User: Here are a target, a DUF1330 domain-containing protein from Pseudomonadota, and a nanobody designed against it.

Target: MKTLLTFVLAGILNSSITAYALDVTETKGLAYYISEFEVTDTEGIKPYSAQVTASFQPYGGRYMVRGGKITSLEGKQDKRMVIIAFDSLEQAKAWYYSERYQSLIPIRQKSATATVYFVEGVSLPLNTQNSH

Starting nanobody: QVQLVETGGGLVQAGGSLRLSCATSGFTSGIFLYGWYRQAPGKERELVASIFSNGNILYADSVKGRFTISRDNAKNTISLEMNSLKPDDTAVYYCNILDLRNPGKFNWGQGTQVTVSS

Structure prediction before any mutation:
């Protein structure tokens, strides 16, 4: 299945045919909230776990990883992981600093240790497909 | 600190329109996001529309295509144009700001009541 459109080949124009430049309409890459964590109180974390999804959904957040099994290849892997994707870093920040999520942070910190941060994904071409 | 005053609410029939206004005053530099929120009886306050400092706009799915948020920096106002109103839009509407230097610190005003009758 090809999604890339069109390019032109003509007799005299062959000598001047420039490969059609990829249409790089740059869209902002996604933003990811990453949490590398260890639960230290399995009962105490439950109110956080019950509420966190509702906190990020209004900002377009969705889980990519929620404590999924880690298969180690190199290095020590002794934490669990959450990855939440957002359409932009602005939306991720709006969620993280929102009243609702900020109120959940103490619950998480009391019941888990974590390193948390944002990572911006690559900017993807909107409509690039090179059939060659 | 920022002071926020909401106006423009009222009673309207389903399918009608309203325009809300939020006057902002006081310290306004460093604001990351301006937002309109609503709270229906017995429900939590929810974000319905926002403008980021870079001009990007986000709407809740329930209002996309019906509500339009705008900002007039010269007048220090934030507006919410609400069209095709439904009874489910009945709520007290609030504006507020997010300043990343004071995360989670929201000062809510009295809001403005919007009531949509069937």
């Amino acid at each position: 299945m090809k999604t890339l459109l069109t390019f032109v080949l003509a007799g005299i124009l062959n000598s001047s045919i420039t490969a059609y430049a990829l249409d790089v309409t740059e869209t902002k890459g996604l933003a990811y909230y990453i949490s590398e964590f260890e639960v230290t109180d399995t009962e105490g974390i439950k109110p956080y776990s019950a509420q966190v999804t509702a906190s990020f959904q209004p900002y377009g957040g969705r889980y990519m990883v929620r404590g999924g099994k880690i298969t180690s290849l190199e290095g020590k892997q002794d934490k669990r992981m959450v990855i939440i994707a957002f359409d932009s870093l602005e939306q991720a920040k709006a969620w993280y600093y929102s009243e609702r999520y900020q109120s959940l942070i103490p619950i998480r910190q009391k019941s888990a240790t974590a390193t948390v941060y944002f990572v911006e994904g690559v900017s993807l071409p909107l409509n690039t497909q090179n059939s060659h | 600190q920022v002071q926020l005053v909401e106006t423009g609410g009222g009673l309207v029939q389903a399918g009608g329109s309203l325009r809300l206004s939020c006057a902002t005053s006081g310290f306004t530099s460093g604001i990351f996001l301006y937002g309109w929120y609503r709270q229906a009886p017995g429900k939590e306050r929810e974000l319905v529309a926002s403008i980021f400092s870079n001009g990007n706009i986000l709407y809740a799915d329930s209002v996309k295509g019906r509500f339009t948020i705008s900002r007039d920096n010269a007048k220090n106002t934030i507006s919410l144009e609400m069209n095709s109103l439904k009874p489910d839009d009945t709520a007290v509407y609030y504006c507020n700001i997010l300043d990343l230097r004071n995360p989670g610190k929201f000062n809510w005003g009295q809001g403005t009541q919007v009531t949509v009758s069937s």

How does the nanobody sit?

Expert: All structures and binding effects here are computed predictions, not experimental results. Numbering runs sequentially along each chain, without an antibody scheme.

The nanobody covers a largely helical patch. In CDR1, Phe32 lies against the target's Glu90, Lys93 and Ala94. In CDR2, Phe52 touches target Glu90, Gln91 and Ala94, Asn54 hydrogen-bonds to Glu90, and Leu58 meets Tyr59 and Gln91. CDR3 gathers Leu98, Leu100, Pro103 and Gly104 around target Tyr97, with Phe106 alongside. From the framework, Glu44 reaches target Arg100, Leu47 meets Tyr59, and Trp108 hydrogen-bonds to Glu99.

User: What does the mutation F106H do?

Expert: It brings a large predicted loss. Phe106 rests against the target's Ser98 and Glu99, while the histidine variant has no reliable placement. A smaller, more polar ring may cover that surface poorly.

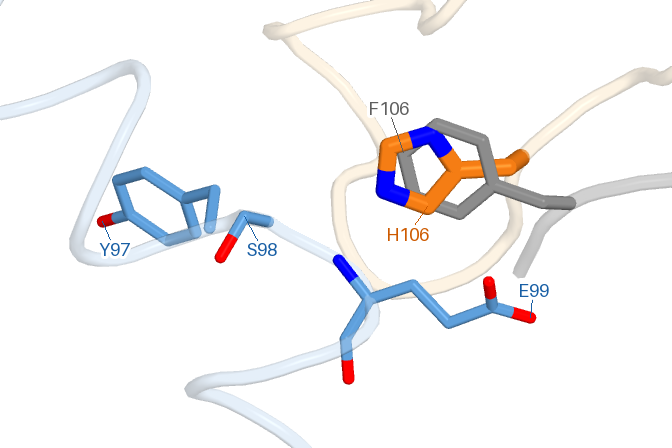
F106H overlaid on the earlier pose by target Tyr97, Ser98 and Glu99, with the old side chain gray, the new one orange and target residues blue. Dashes in these pictures mark polar contacts in a single prediction; the text goes by what most predictions agree on, which may be fewer bonds.

User: And F106R?

Expert: The predicted loss is again large, and the binding position is uncertain. Arginine could in principle pair with target Glu99, but a flexible, charged chain seems a poor substitute for a flat ring.

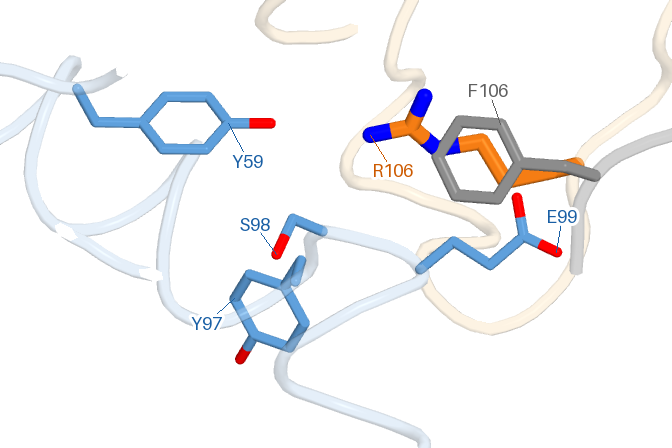
F106R with target Tyr59, Tyr97, Ser98 and Glu99.

User: What about F106G?

Expert: This is a large predicted loss, with no dependable pose. Glycine removes the side chain that met target Ser98 and Glu99, and may also loosen CDR3.

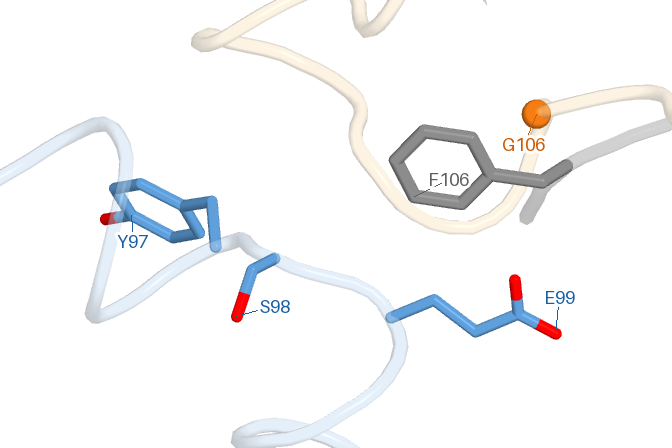
F106G beside target Tyr97, Ser98 and Glu99.

User: How does P103V fare?

Expert: It gives a predicted gain and becomes the working design. Valine touches target Tyr97 and Gln102, as proline did, but the surroundings adjust. The nanobody's Phe32 gains Tyr97 and leaves Glu90, and Leu33 now meets target Tyr59 and Ala94. Its Leu58 loses Gln91, and Leu100 loses Tyr97. Releasing proline's backbone constraint may let the loops settle better while keeping a small nonpolar group in place.

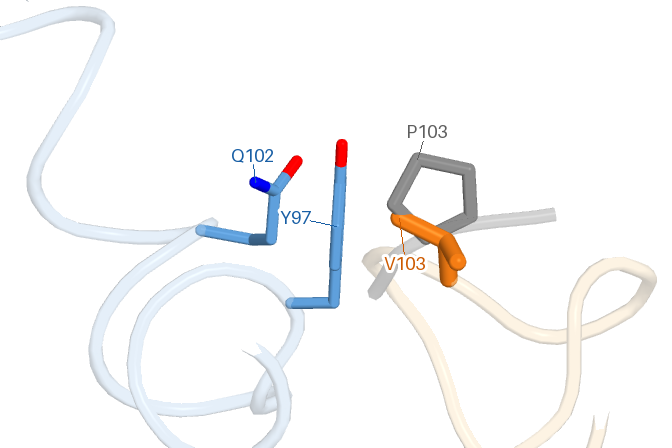
P103V with target Tyr97 and Gln102.

User: With Val103 in place, what does F106V do?

Expert: A large loss is predicted. In the working design, Phe106 lies against target Glu99 and hydrogen-bonds to it through the backbone. Valine offers the same backbone groups, yet gives no trustworthy pose, so being nonpolar is apparently not enough.

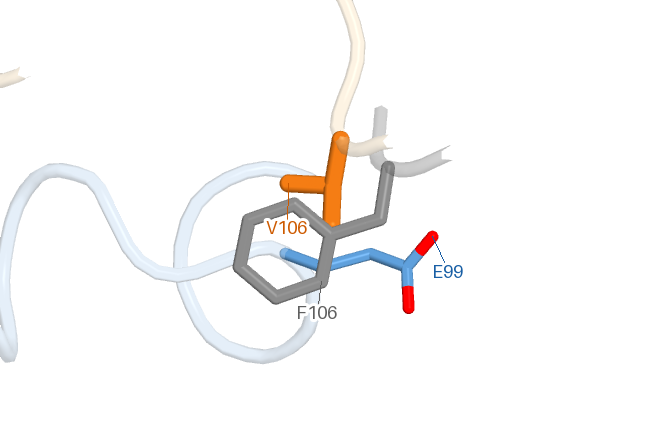
F106V overlaid on the earlier pose near target Glu99.

User: And F106H on this background?

Expert: It remains a large predicted loss. Phenylalanine's contact with target Glu99 gives way to an uncertain arrangement, so Val103 does not compensate.

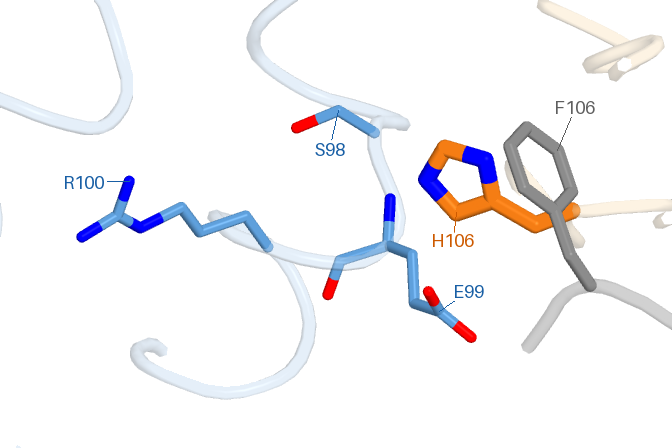
F106H overlaid on the earlier pose near target Ser98, Glu99 and Arg100.

User: What happens with L58Y in CDR2?

Expert: The variant shows a large predicted loss. Leu58 sits against Tyr59 in a target loop, and with tyrosine the nanobody cannot be placed reliably. The longer, rigid side chain may crowd that spot.

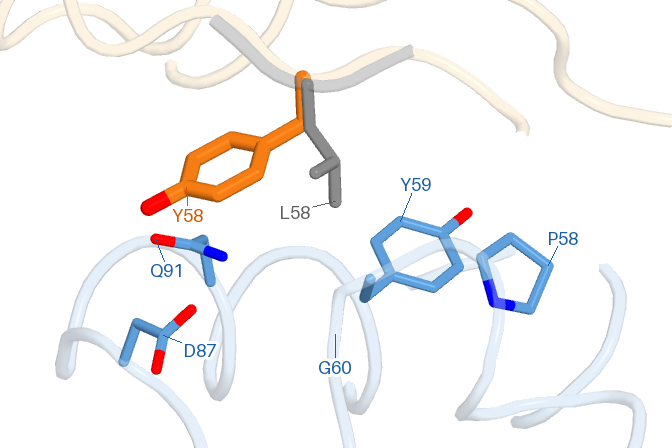
L58Y overlaid on the earlier pose among target Pro58, Tyr59, Gly60, Asp87 and Gln91.

User: What about N54W?

Expert: That too is a large predicted loss, without a credible pose. In the working design, Asn54 hydrogen-bonds to target Ser88 and touches Glu90. Tryptophan is probably too bulky to reproduce that compact polar contact.

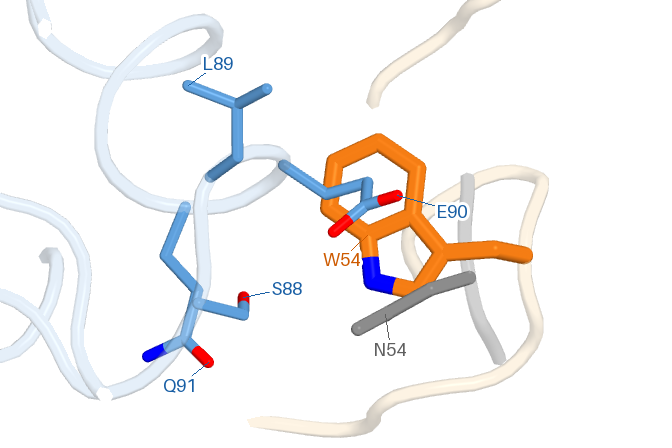
N54W overlaid on the earlier pose by target Ser88, Leu89, Glu90 and Gln91.

User: And N56R?

Expert: The prediction is a large loss. Asn56 hydrogen-bonds to target Gln91, whereas the arginine variant's placement is doubtful. Arginine can donate hydrogen bonds, but its length and charge may not suit a site served by a short amide.

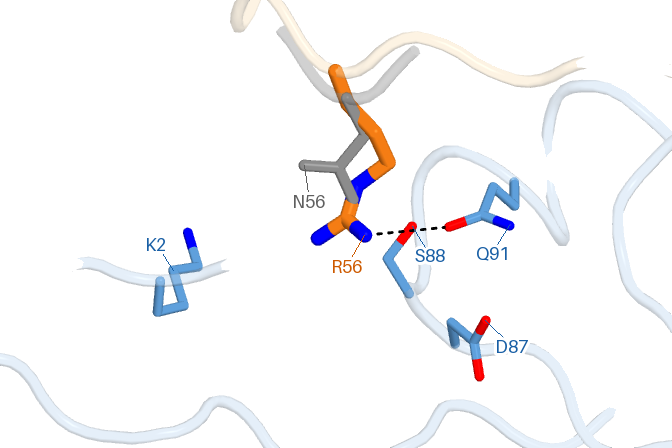
N56R with target Lys2, Asp87, Ser88 and Gln91.

User: What does F32L do in CDR1?

Expert: It yields a predicted gain, so the working design now carries F32L+P103V. Leucine meets the same target residues as phenylalanine: Lys93, Ala94 and Tyr97. The contacts alone do not explain the gain, though a smaller, more adaptable side chain may fit the helix more comfortably.

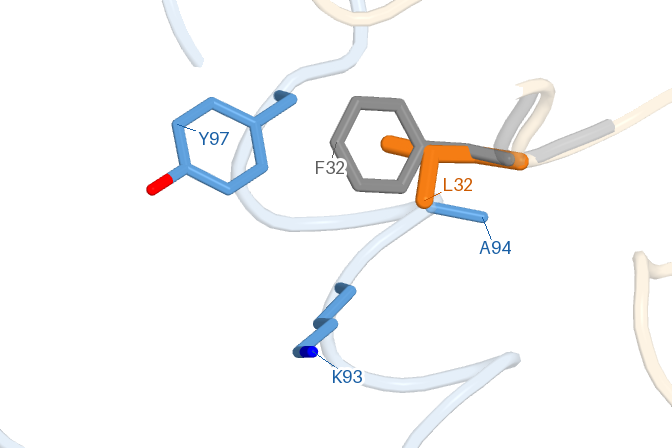
F32L with target Lys93, Ala94 and Tyr97.

User: From there, what about F106W?

Expert: Predicted binding is essentially unchanged, and the working design keeps Phe106. Tryptophan preserves phenylalanine's contacts with target Ser98 and Glu99 and also reaches Gln102. A broad, mostly nonpolar aromatic face seems to be what matters, and the extra reach brings no clear benefit.

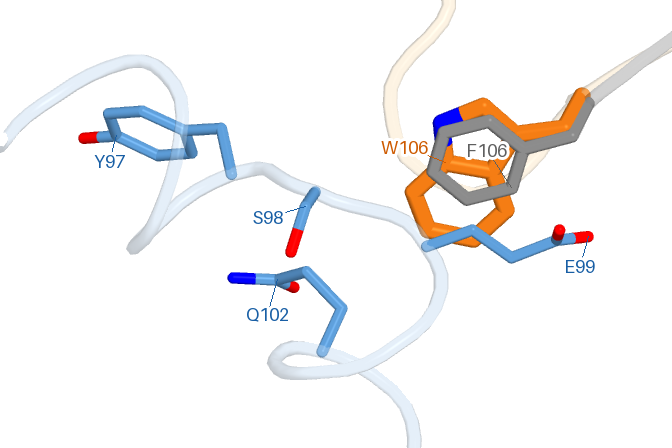
F106W with target Tyr97, Ser98, Glu99 and Gln102.

User: How does F106R fare alongside Leu32 and Val103?

Expert: It produces a large predicted loss, as it did in the starting design. With the ring against target Ser98 and Glu99 gone, no convincing pose emerges, despite the opportunity for charge pairing.

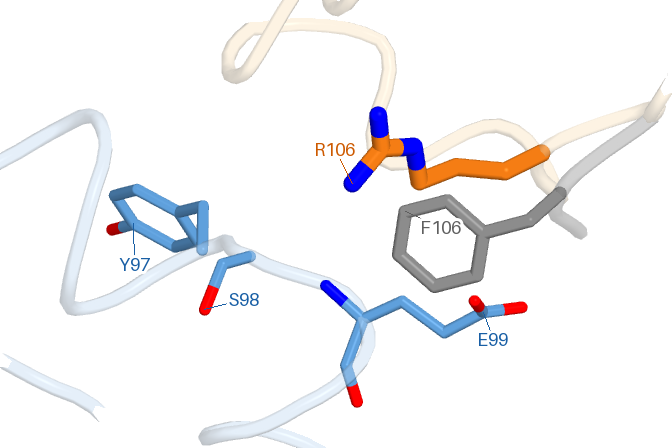
F106R overlaid on the earlier pose by target Tyr97, Ser98 and Glu99.

User: What about L32Y?

Expert: Here the predicted loss is large. Leu32 touches target Lys93, Ala94 and Tyr97, but tyrosine makes no consistent contact, and the nanobody's Trp108 also stops resting against target Glu99. Since phenylalanine was accommodated, the added hydroxyl is the likely problem, through its length or its need for a polar partner.

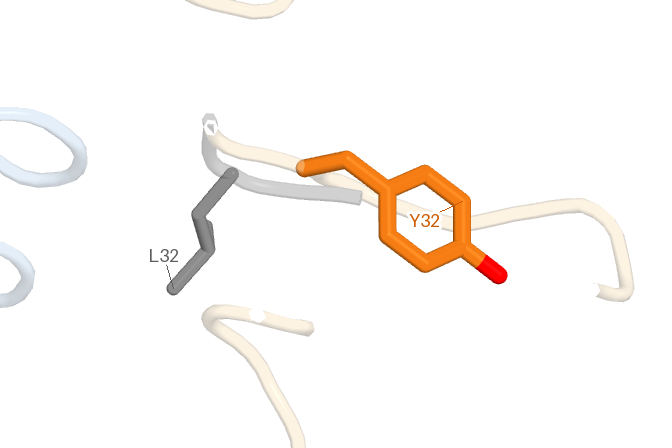
L32Y with the old binder laid onto the new pose, and no target residue near enough to draw.

User: And next door, L33I?

Expert: It causes a large predicted loss, and the pose shifts. Leu33 spans target Tyr59 and Ala94, while isoleucine meets Glu90 and Ala94. The nanobody's Phe52 gains contact with Glu90 and its Ser53 hydrogen-bonds there, but Leu32 comes away from Lys93, Ala94 and Tyr97. Branching closer to the backbone may disturb the fit, and the new hydrogen bonds do not appear to repay the lost packing.

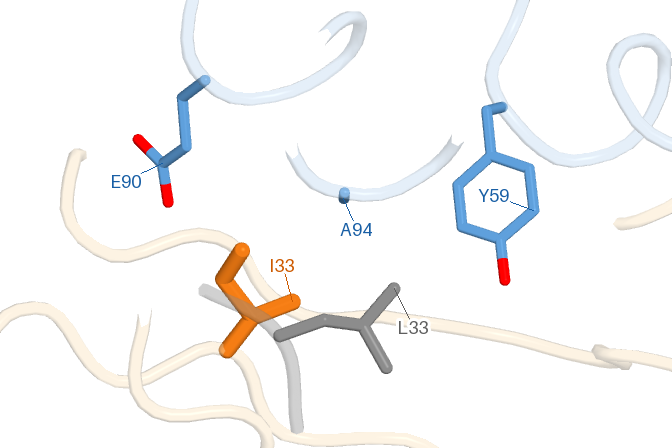
L33I with target Tyr59, Glu90 and Ala94.

User: What does N54L do?

Expert: A large predicted loss follows, with the placement unresolved. Leucine is close to asparagine in size, but its side chain cannot hydrogen-bond to target Ser88 and would put a nonpolar group beside Glu90. This suggests that polarity matters here.

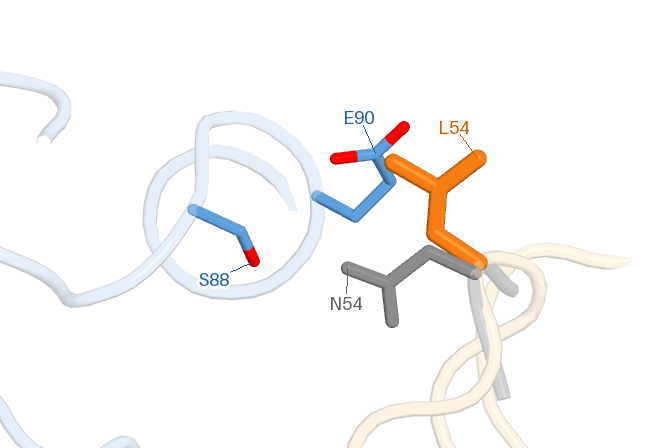
N54L overlaid on the earlier pose by target Ser88 and Glu90.

User: And F106H in the current working design?

Expert: Once more it is a large predicted loss, with no reliable pose to replace phenylalanine's fit against target Ser98 and Glu99. Histidine fares this way on every background, so aromaticity alone seems insufficient.

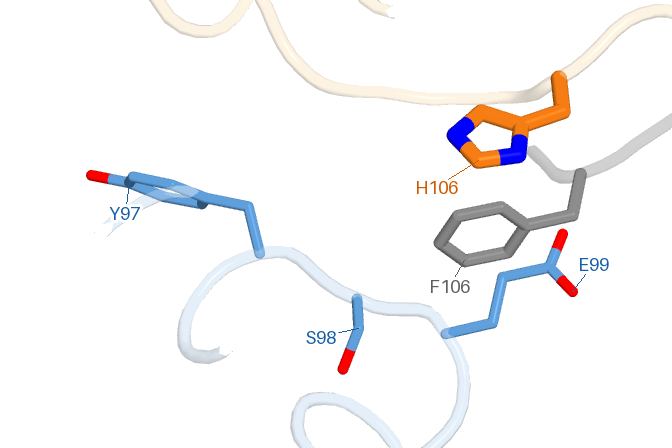
F106H with target Tyr97, Ser98 and Glu99.

User: What about N54D?

Expert: The result is a large predicted loss. The nanobody adopts a different pose, in which Asp54 forms a salt bridge with target Lys110 in place of asparagine's contacts with Ser88 and Glu90. Aspartate keeps the shape, but lacks the amide donor and may be repelled by Glu90.

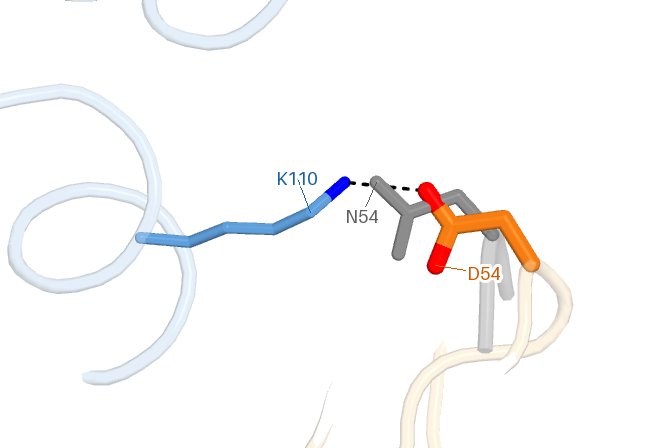
N54D near target Lys110, with the old binder laid onto the new pose.

User: Which design comes out best overall?

Expert: The one carrying F32L+P103V, which has a confidently modelled interface and a large predicted gain over the start.

Final nanobody: QVQLVETGGGLVQAGGSLRLSCATSGFTSGILLYGWYRQAPGKERELVASIFSNGNILYADSVKGRFTISRDNAKNTISLEMNSLKPDDTAVYYCNILDLRNVGKFNWGQGTQVTVSS

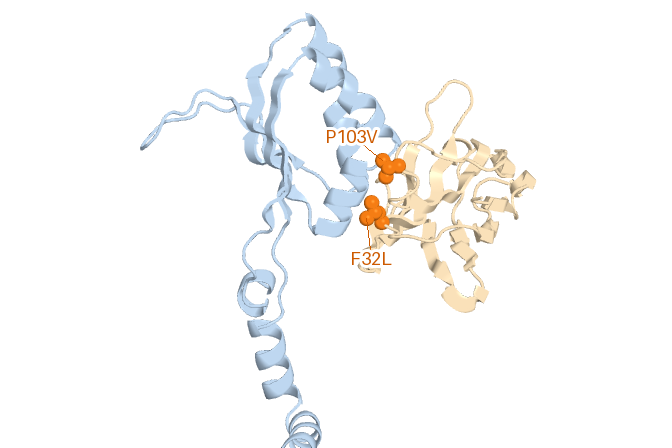
The final complex, target pale blue and nanobody pale orange, with the side chains changed by F32L+P103V as orange spheres.

User: What does this target want from a binder?

Expert: The predictions favor compact nonpolar side chains against the target helix bearing Ala94 and Tyr97. In the nanobody, that means leucine at 32 and valine at 103, accompanied by Leu98 and Leu100. Leu33 and Phe52 link that helix to the target's Tyr59 loop, which Leu47 and Leu58 also cover.

The polar edge favors short, neutral amides, with the nanobody's Asn54 bonding to target Ser88 and Asn56 to Gln91. Over target Ser98 and Glu99, position 106 needs a large aromatic, either phenylalanine or tryptophan, while Trp108 hydrogen-bonds to Glu99.

The predictions argue against histidine, arginine, valine or glycine at nanobody position 106, tyrosine at 32 or 58, and arginine at 56. They also disfavor bulky, nonpolar or acidic replacements at 54, and even the conservative-looking isoleucine at 33.